The target is a helix-turn-helix transcriptional regulator from Bacillus velezensis.

Target sequence: MSSRLFAQKYPLAYNCNEVIEMKITVKPRLGALLSQLGWSQSELSRRSGVTQSAISRFDNSERHYDWHVASIMKATGVKYEELFEVKEVTEEDAE

Starting antibody Fv, with VH and VL each numbered sequentially: VH: EVQLVESGGGLVQPGKSLKLSCEASGFTVGNYLMHWVRQAPGRGLESVAYILGALGTKKYADAVKGRFTVSRDNAKNLLFLQMNILKSEDTAMYYCARLQTRVSYWGQGTMVTVSS VL: DIQMTQSPSSLPASLGDRVTINCQASQDISNHLNWYQQKPGKAPKLLIYYANKLKDGVPSRFSGSGSGRDSSFTISSLESEDIGSYYCQQLEEPLITFGPGTKLEIK

Modelled complex:
């Protein structure tokens, strides 16, 4: 039995031929954006008003305050989709 | 060693189009904020456009909006500037550049002359 | 767009002079300002970053100061190799803008 079928704590015990579950995944990419801009985390902190500790954890967090996201978008001039990689996946594409 | 080499400049009549290229080496253009900057003869430096991020977010100076398009080919490590509806005031040396707070890499420039 | 102005536009000076070039932004840019030197026929060269920090390899006679809207650039004792044009550049926004330039000449 594949561990992937049960890895999400929400087993796909249903008949897959009857329903294909669609999910949206979101992966933050602040570190890549900062590298492209040539900014340190401290520089983004100064420009955005977000603490460096929150910036440091940004890419490894599943939760972000709205005002953090908005402040970073304003400081960098990018849209949400540059800061977060948004993908639509099916059960078969799931990691 | 970082290098940027522009090409595609020349003499063109008003209303015509021209496409500039910039070949980068020593880094991948898709990983950095990249700029086109121009300088009219005897004049100062003027930012034209930039491209940033995985989606290629683009921004243009007001003087070129709707006429110029910046783009890139990350696989070939090329940056482009498509210039449409050229005007005499677009006559300038055009540089591609990677400009960060502590880092400044420029090409040698390519000259664009727009005259009848 | 953030507009930048510079003064003077042309600066004739003698060897050994102390020269100062001023730059003003249309809004507060904090210390997000660089200074460039451009020789005829060459691309600009970065001299000062973050308003007052000297790039490695740049002679110590060059300096910068200021923040907010107003910044200045100084050569403490002019040398013949300092001839060229000087530009301030804002880095507050990713769409960078330059001052109109100052042409420094030996008189």
């Amino acid at each position: 039995m594949s561990s992937r079928l049960f890895a999400q704590k929400y087993p796909l015990a249903y008949n897959c031929n009857e329903v294909i579950e669609m999910k949206i995944t979101v992966k933050p990419r602040l570190g890549a954006l900062l590298s492209q801009l040539g900014w340190s985390q401290s520089e983004l902190s100064r420009r955005s008003g977000v603490t460096q500790s929150a910036i440091s954890r940004f890419d490894n967090s599943e939760r972000h305050y709205d005002w953090h996201v908005a402040s970073i978008m304003k400081a960098t001039g990018v849209k949400y989709e540059e800061l977060f990689e948004v993908k639509e996946v099916t059960e078969e594409d799931a990691e | 060693e970082v290098q940027l080499v522009e090409s595609g400049g020349g003499l063109v009549q008003p209303g015509k189009s021209l496409k500039l290229s910039c070949e980068a080496s020593g880094f991948t253009v898709g990983n950095y904020l990249m700029h086109w900057v121009r300088q009219a003869p005897g004049r100062g430096l003027e930012s034209v456009a930039y491209i940033l991020g995985a989606l290629g977010t683009k921004k243009y100076a007001d003087a070129v909006k709707g006429r110029f398009t910046v783009s890139r080919d990350n696989a070939k490590n090329l940056l482009f500037l498509q210039m449409n509806i050229l005007k005499s005031e677009d006559t300038a040396m055009y540089y591609c550049a990677r400009l960060q707070t502590r880092v400044s890499y420029w090409g040698q420039g390519t000259m664009v002359t727009v005259s009848s | 767009d953030i507009q930048m102005t510079q003064s003077p536009s042309s600066l004739p000076a003698s060897l050994g002079d102390r020269v100062t070039i001023n730059c003003q932004a249309s809004q507060d840019i904090s210390n997000h300002l660089n200074w460039y030197q451009q020789k005829p026929g060459k691309a600009p060269k970065l001299l000062i970053y973050y308003a007052n920090k000297l790039k490695d390899g740049v002679p110590s006679r060059f300096s910068g100061s200021g923040s907010g809207r107003d910044s200045s650039f100084t050569i403490s004792s002019l040398e013949s190799e300092d001839i060229g044009s000087y530009y301030c550049q804002q880095l507050e926004e990713p769409l960078i803008t330059f001052g109109p330039g100052t042409k420094l000449e030996i008189k």

None of these binders has been made or tested, and all structures and binding effects are computed predictions.

## Candidate 1: VL S30Y

VL S30, in CDR-L1, makes no steady contact with the target and is replaced by tyrosine. Predicted binding after S30Y is better than that of the starting design.

VL Y30 packs against the target's R46 and hydrogen bonds to it. VL E92 also gains a salt bridge to R46, while VL L91 loses its backbone hydrogen bond to the target's R47. Tyrosine probably helps by reaching further than serine and offering arginine both a flat ring and a polar tip. S30Y is carried forward.

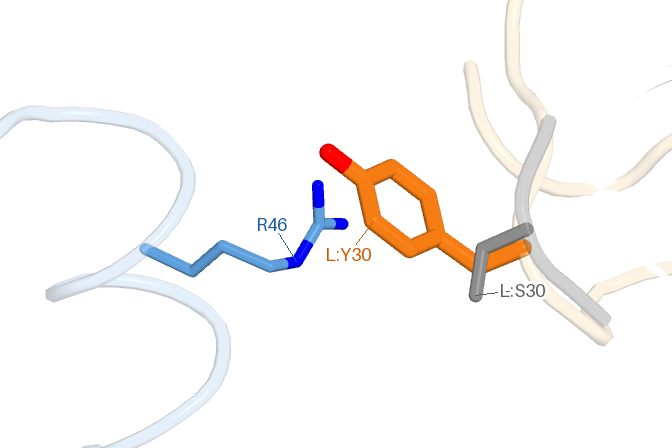
VL S30Y beside the target's R46, with the old binder laid onto the new pose, the old side chain in gray, the new one in orange and the target in blue. Only one of the repeated predictions is pictured each time, with dashes for its possible hydrogen bonds; a bond that most other predictions lack is treated as absent in the text.

## Candidate 2: VH G53A

VH G53, in CDR-H2, hydrogen bonds through its backbone to the target's Q36. Replacing it with alanine lowers the predicted affinity relative to the best design so far.

The modelled placement is too uncertain to yield contacts. Alanine adds only a methyl group, so the loop may lack room here or need a backbone shape that favors glycine. G53 stays.

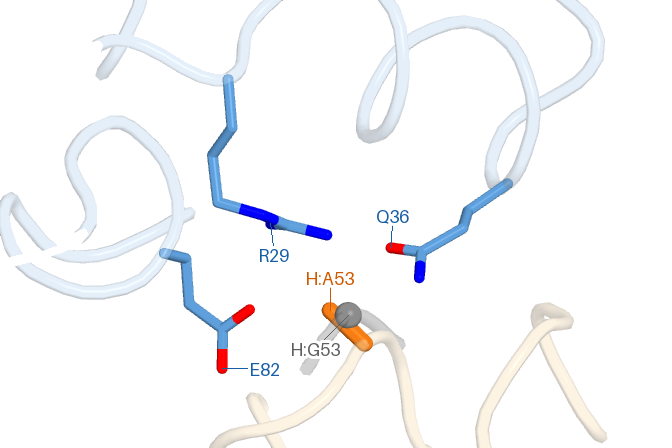
VH G53A with the target's R29, Q36 and E82.

## Candidate 3: VH G53D

The same glycine, with its backbone bond to the target's Q36, becomes aspartate. Carrying G53D, the modelled complex appears far less stable than that of the best design so far.

Again there is no reliable pose. Aspartate restricts the backbone and adds a charge that is costly to bury, and either could contribute. The replacement is dropped.

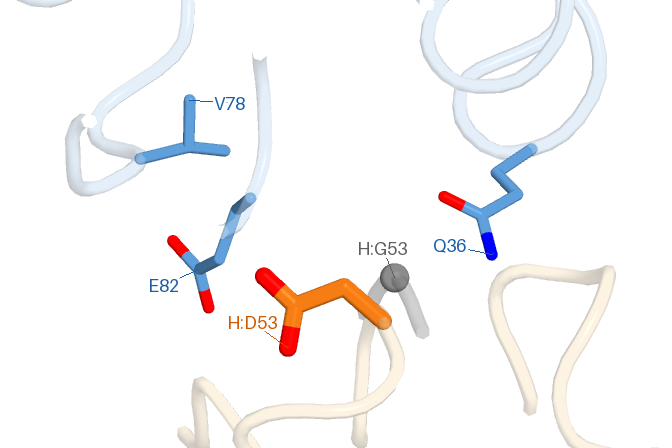
VH G53D with the target's Q36, V78 and E82.

## Candidate 4: VH L52I and L55Y

Two CDR-H2 leucines change together. VH L52 packs against the target's L33, Q36 and L37, while VH L55 lies against the target's E81 and E82 and bonds to E82 through its backbone. With L52I and L55Y in place, predicted binding is weaker than for the best design so far.

The binder cannot be placed with confidence. Branching close to the backbone at 52 or a bulky ring at 55 could disturb the loop, but this candidate alone cannot separate the two. Neither is kept.

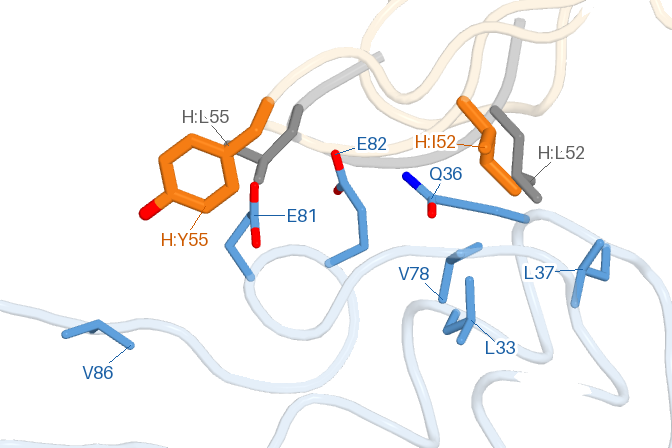
VH L52I and L55Y with the target's L33, Q36, L37, V78, E81, E82 and V86.

## Candidate 5: VH G53K

Lysine replaces VH G53, whose backbone bonds to the target's Q36. In short, predicted binding is much worse than for the best design so far.

No dependable pose emerges. Since lysine and aspartate both fare badly, the sign of the charge is unlikely to be the problem. More plausibly, the position accepts side chains poorly, and charged ones least of all. G53 stays.

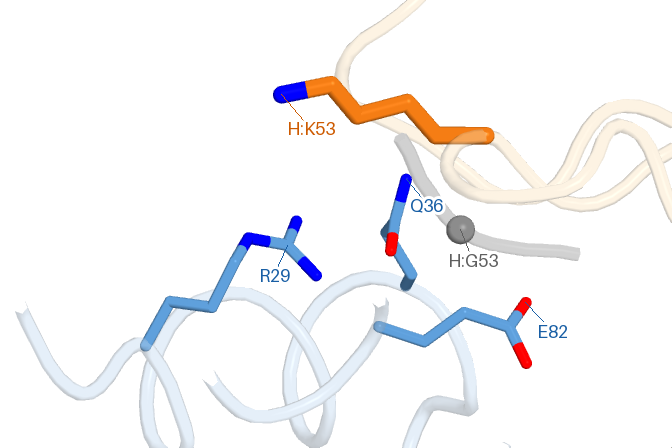
VH G53K with the target's R29, Q36 and E82.

## Candidate 6: VH G53V

Valine now takes the place of the glycine that bonds to the target's Q36. Binding after G53V is predicted to be worse than that of the best design so far.

The pose is again uncertain. Both nonpolar replacements lose ground, though less than the charged ones, which fits a need for glycine's small size or backbone freedom. G53V is dropped.

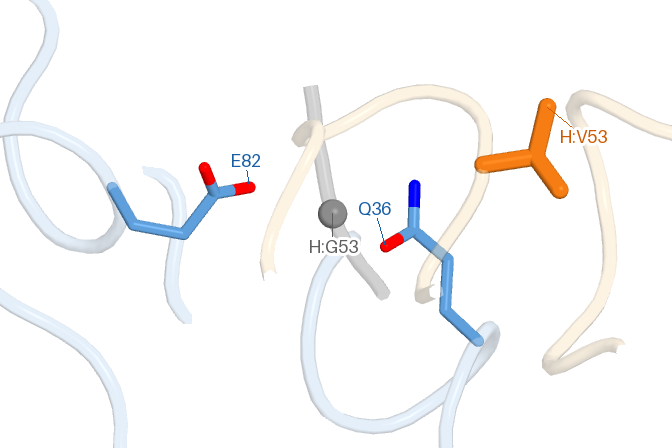
VH G53V, laid onto the earlier design's pose, with the target's Q36 and E82.

## Candidate 7: VL E92D

VL E92, in CDR-L3, forms salt bridges with the target's R46 and R47 and a backbone hydrogen bond to R47. With aspartate here, predicted affinity falls below that of the best design so far.

The model gives no trustworthy contacts. Aspartate keeps the charge but is one methylene shorter, so glutamate's reach may be what lets it engage both arginines. E92 stays.

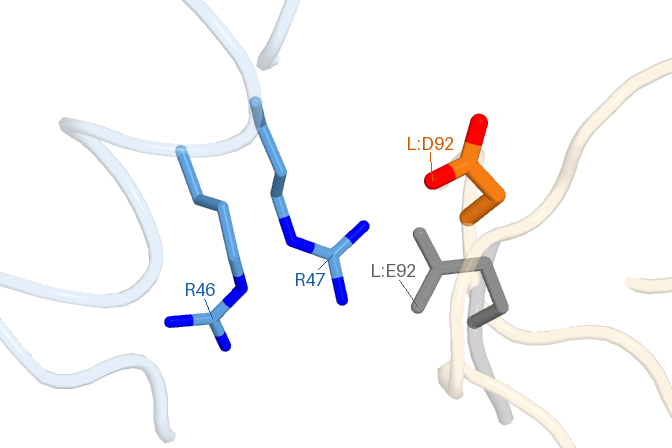
VL E92D with the target's R46 and R47.

## Candidate 8: VH A54F

VH A54, in CDR-H2, makes a backbone hydrogen bond to the target's E82 and is replaced by phenylalanine. The modelled complex carrying A54F appears more stable than that of the best design so far.

VH F54 keeps the backbone bond and packs against the target's R29 and A32. Elsewhere, VH Q100 gains a hydrogen bond to the backbone of the target's S35, and VL H32 packs against the target's E43. The ring likely covers surface that alanine cannot reach without upsetting the loop. A54F is carried forward.

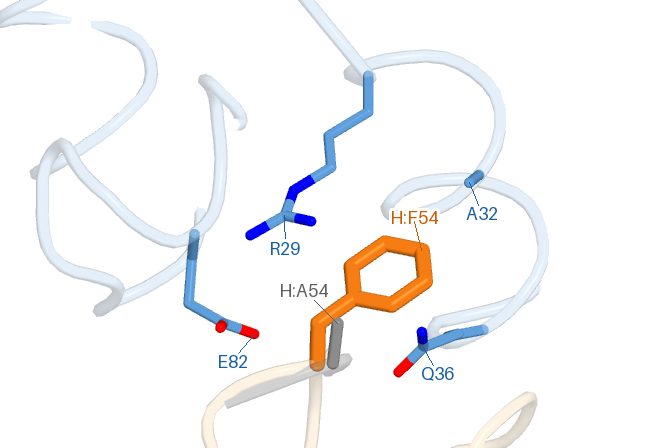
VH A54F with the target's R29, A32, Q36 and E82.

## Candidate 9: VL H32Q

VL H32, in CDR-L1, packs against the target's E43 and hydrogen bonds to it. With glutamine in its place, predicted binding is stronger than for the best design so far.

VL Q32 instead packs against and hydrogen bonds to the target's R47. VL L91 regains its backbone bond to R47, and VL E92 no longer sits close to the like charge of the target's E43. A flexible amide that both donates and accepts hydrogen bonds probably suits this patch of mixed charges. H32Q is carried forward.

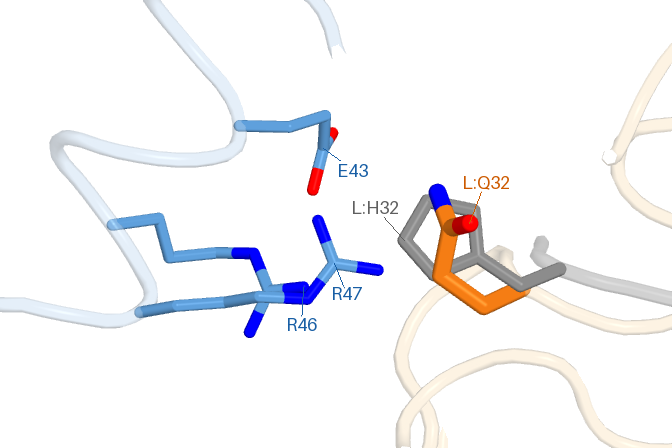
VL H32Q with the target's E43, R46 and R47.

## Candidate 10: VH F54V and G56E

VH F54 packs against the target's R29 and A32 and bonds to E82 through its backbone, while VH G56 only grazes E82. They become valine and glutamate. In a word, the prediction is worse than for the best design so far.

VH V54 keeps the R29 contact and the backbone bond but loses A32, and VH E56 still only brushes E82. Reduced packing or an acid near the target's glutamate could be responsible, and the pair leaves this unresolved. Both are dropped.

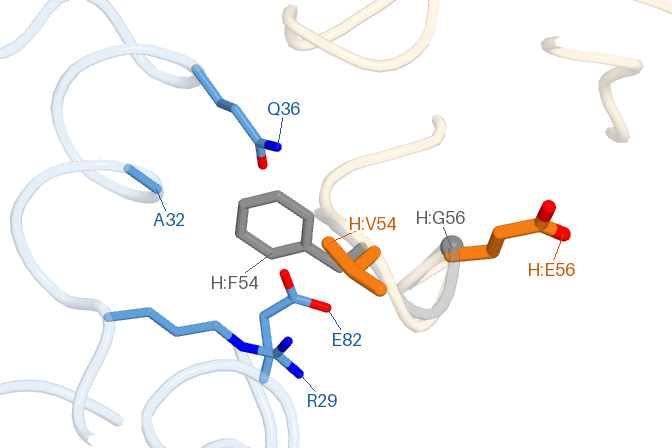
VH F54V and G56E with the target's R29, A32, Q36 and E82.

## Candidate 11: VH T101Q and VL P94L

VH T101, in CDR-H3, has no consistent target contact, and VL P94, in CDR-L3, rests against the target's W39. Predicted binding after T101Q and P94L is better than that of the best design so far.

VL L94 packs against the target's L37 as well as W39, while VH Q101 makes only glancing contact with the target's L37, G38, W39 and R47. Broader hydrophobic packing is a plausible explanation, but neither replacement is tried alone, so neither can take the credit. Both are carried forward.

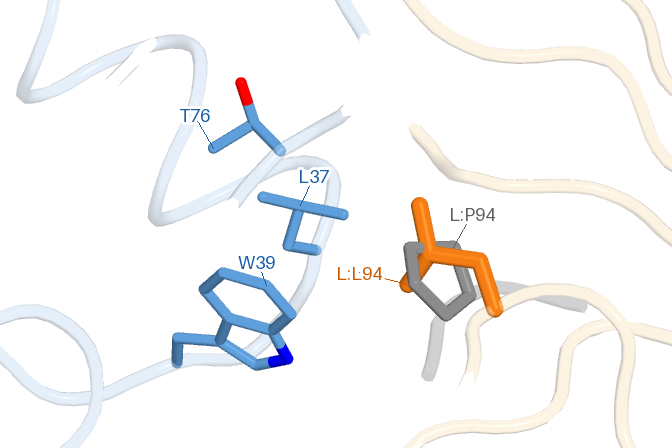
VL P94L with the target's L37, W39 and T76.

## Candidate 12: VH L52I

VH L52, which now packs against the target's L33 and L37, becomes isoleucine. Predicted affinity stays about level with that of the best design so far.

VH I52 keeps both contacts and adds the target's Q36, suggesting that either aliphatic shape fits. This points toward L55Y, or the combination, as the trouble in candidate 4, although the surrounding design has since changed. L52 stays.

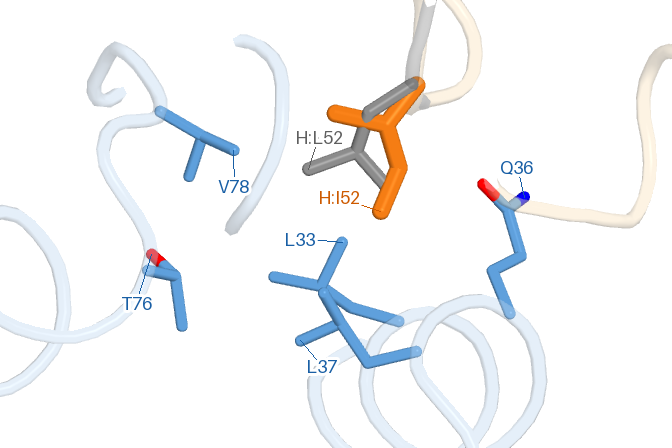
VH L52I with the target's L33, Q36, L37, T76 and V78.

## Candidate 13: VH N31D

VH N31, in CDR-H1, lightly touches the target's S35 and Q36. Carrying N31D, the modelled complex appears about as stable as that of the best design so far.

VH D31 only grazes Q36, consistent with a peripheral position. VH Q100 loses its bond to the target's S35 backbone and its packing against G38, and the contacts do not explain why this has no evident cost. N31D is not kept.

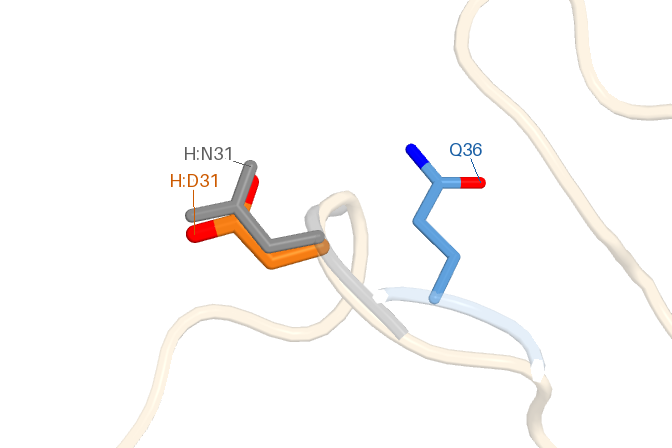
VH N31D with the target's Q36.

## Candidate 14: VH F54G

Glycine replaces VH F54, which packs against the target's R29 and A32 and makes a backbone bond to E82. With F54G in place, predicted binding is weaker than for the best design so far.

VH G54 makes only faint contact with the target's R29, Q36 and E82, and VH L52 stops packing against the target's L33. Losing the ring probably both uncovers target surface and loosens the loop, in line with phenylalanine's advantage over alanine. F54 stays.

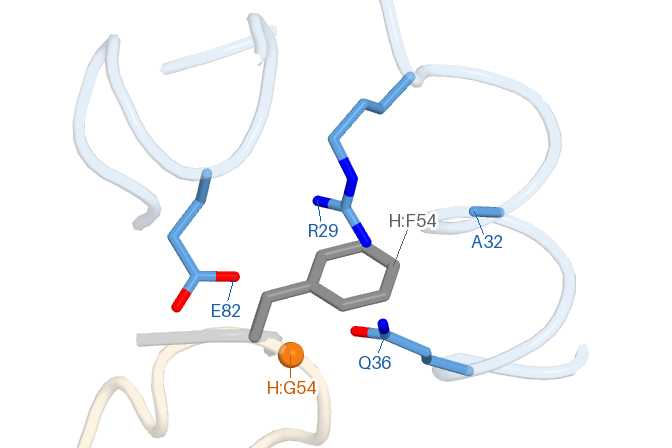
VH F54G with the target's R29, A32, Q36 and E82.

## Candidate 15: VL I96P

VL I96, in CDR-L3, has no lasting contact with the target and becomes proline. In a word, the predicted effect is neutral against the best design so far.

VL P96 also stays clear of the target, which likely explains the tolerance, although VH Q100 loses its bond to the target's S35 backbone. I96P is not kept.

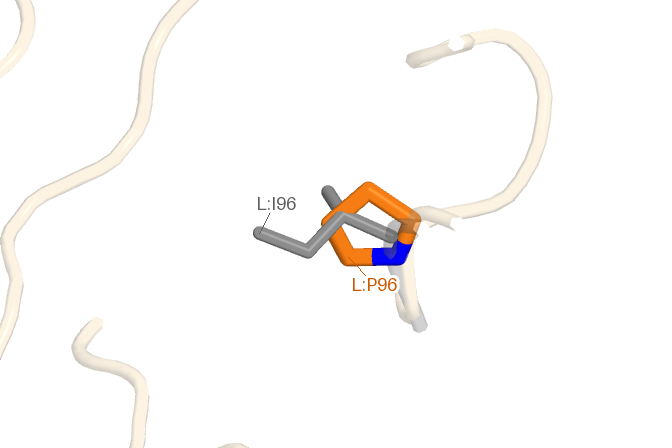
VL I96P, with no target residue close enough to be drawn.

## The final design

The best design overall is candidate 11, which carries VH A54F and T101Q with VL S30Y, H32Q and P94L. It is predicted to bind far better than the starting design, and its interface is modelled with confidence.

Final sequence: VH: EVQLVESGGGLVQPGKSLKLSCEASGFTVGNYLMHWVRQAPGRGLESVAYILGFLGTKKYADAVKGRFTVSRDNAKNLLFLQMNILKSEDTAMYYCARLQQRVSYWGQGTMVTVSS VL: DIQMTQSPSSLPASLGDRVTINCQASQDIYNQLNWYQQKPGKAPKLLIYYANKLKDGVPSRFSGSGSGRDSSFTISSLESEDIGSYYCQQLEELLITFGPGTKLEIK

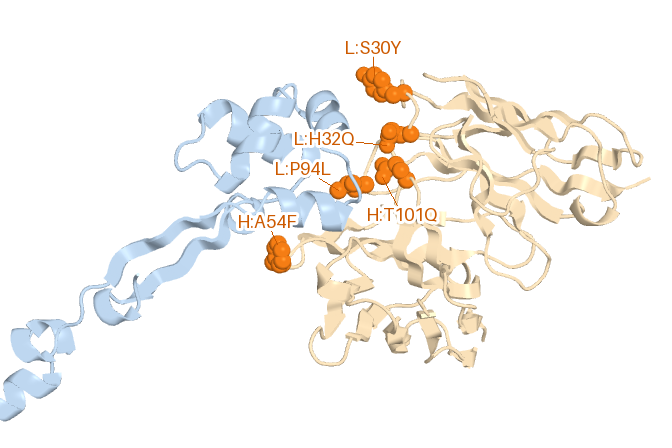
The whole final complex, with the target in pale blue, the binder in pale orange and the side chains that differ from the start as orange spheres.

## What the target wants from a binder

In CDR-H2, the predictions favor leucine or isoleucine at VH 52 against the target's L33 and L37, glycine at VH 53, and a large ring at VH 54 over the target's R29 and A32. Backbone hydrogen bonds support this side, from VH L33 and G53 to the target's Q36 and from VH F54 and L55 to its E82. VH Q100 contacts the target's S35, L37 and G38, though its bond to S35 appears dispensable.

Around the target's E43, R46 and R47, the predictions favor tyrosine at VL 30 to pack on R46, glutamine at VL 32, which bonds to both E43 and R47 in the final model, and glutamate at VL 92 to bridge the arginines. Leucine at VL 94 covers the target's L37 and W39, but is supported only together with VH Q101.

The predictions argue against replacing VH G53, especially with a charged residue, shrinking VH F54, or shortening VL E92. They also disfavor the pairs that include VH L55Y and G56E, while the replacements tried at VH 31 and VL 96 make little difference.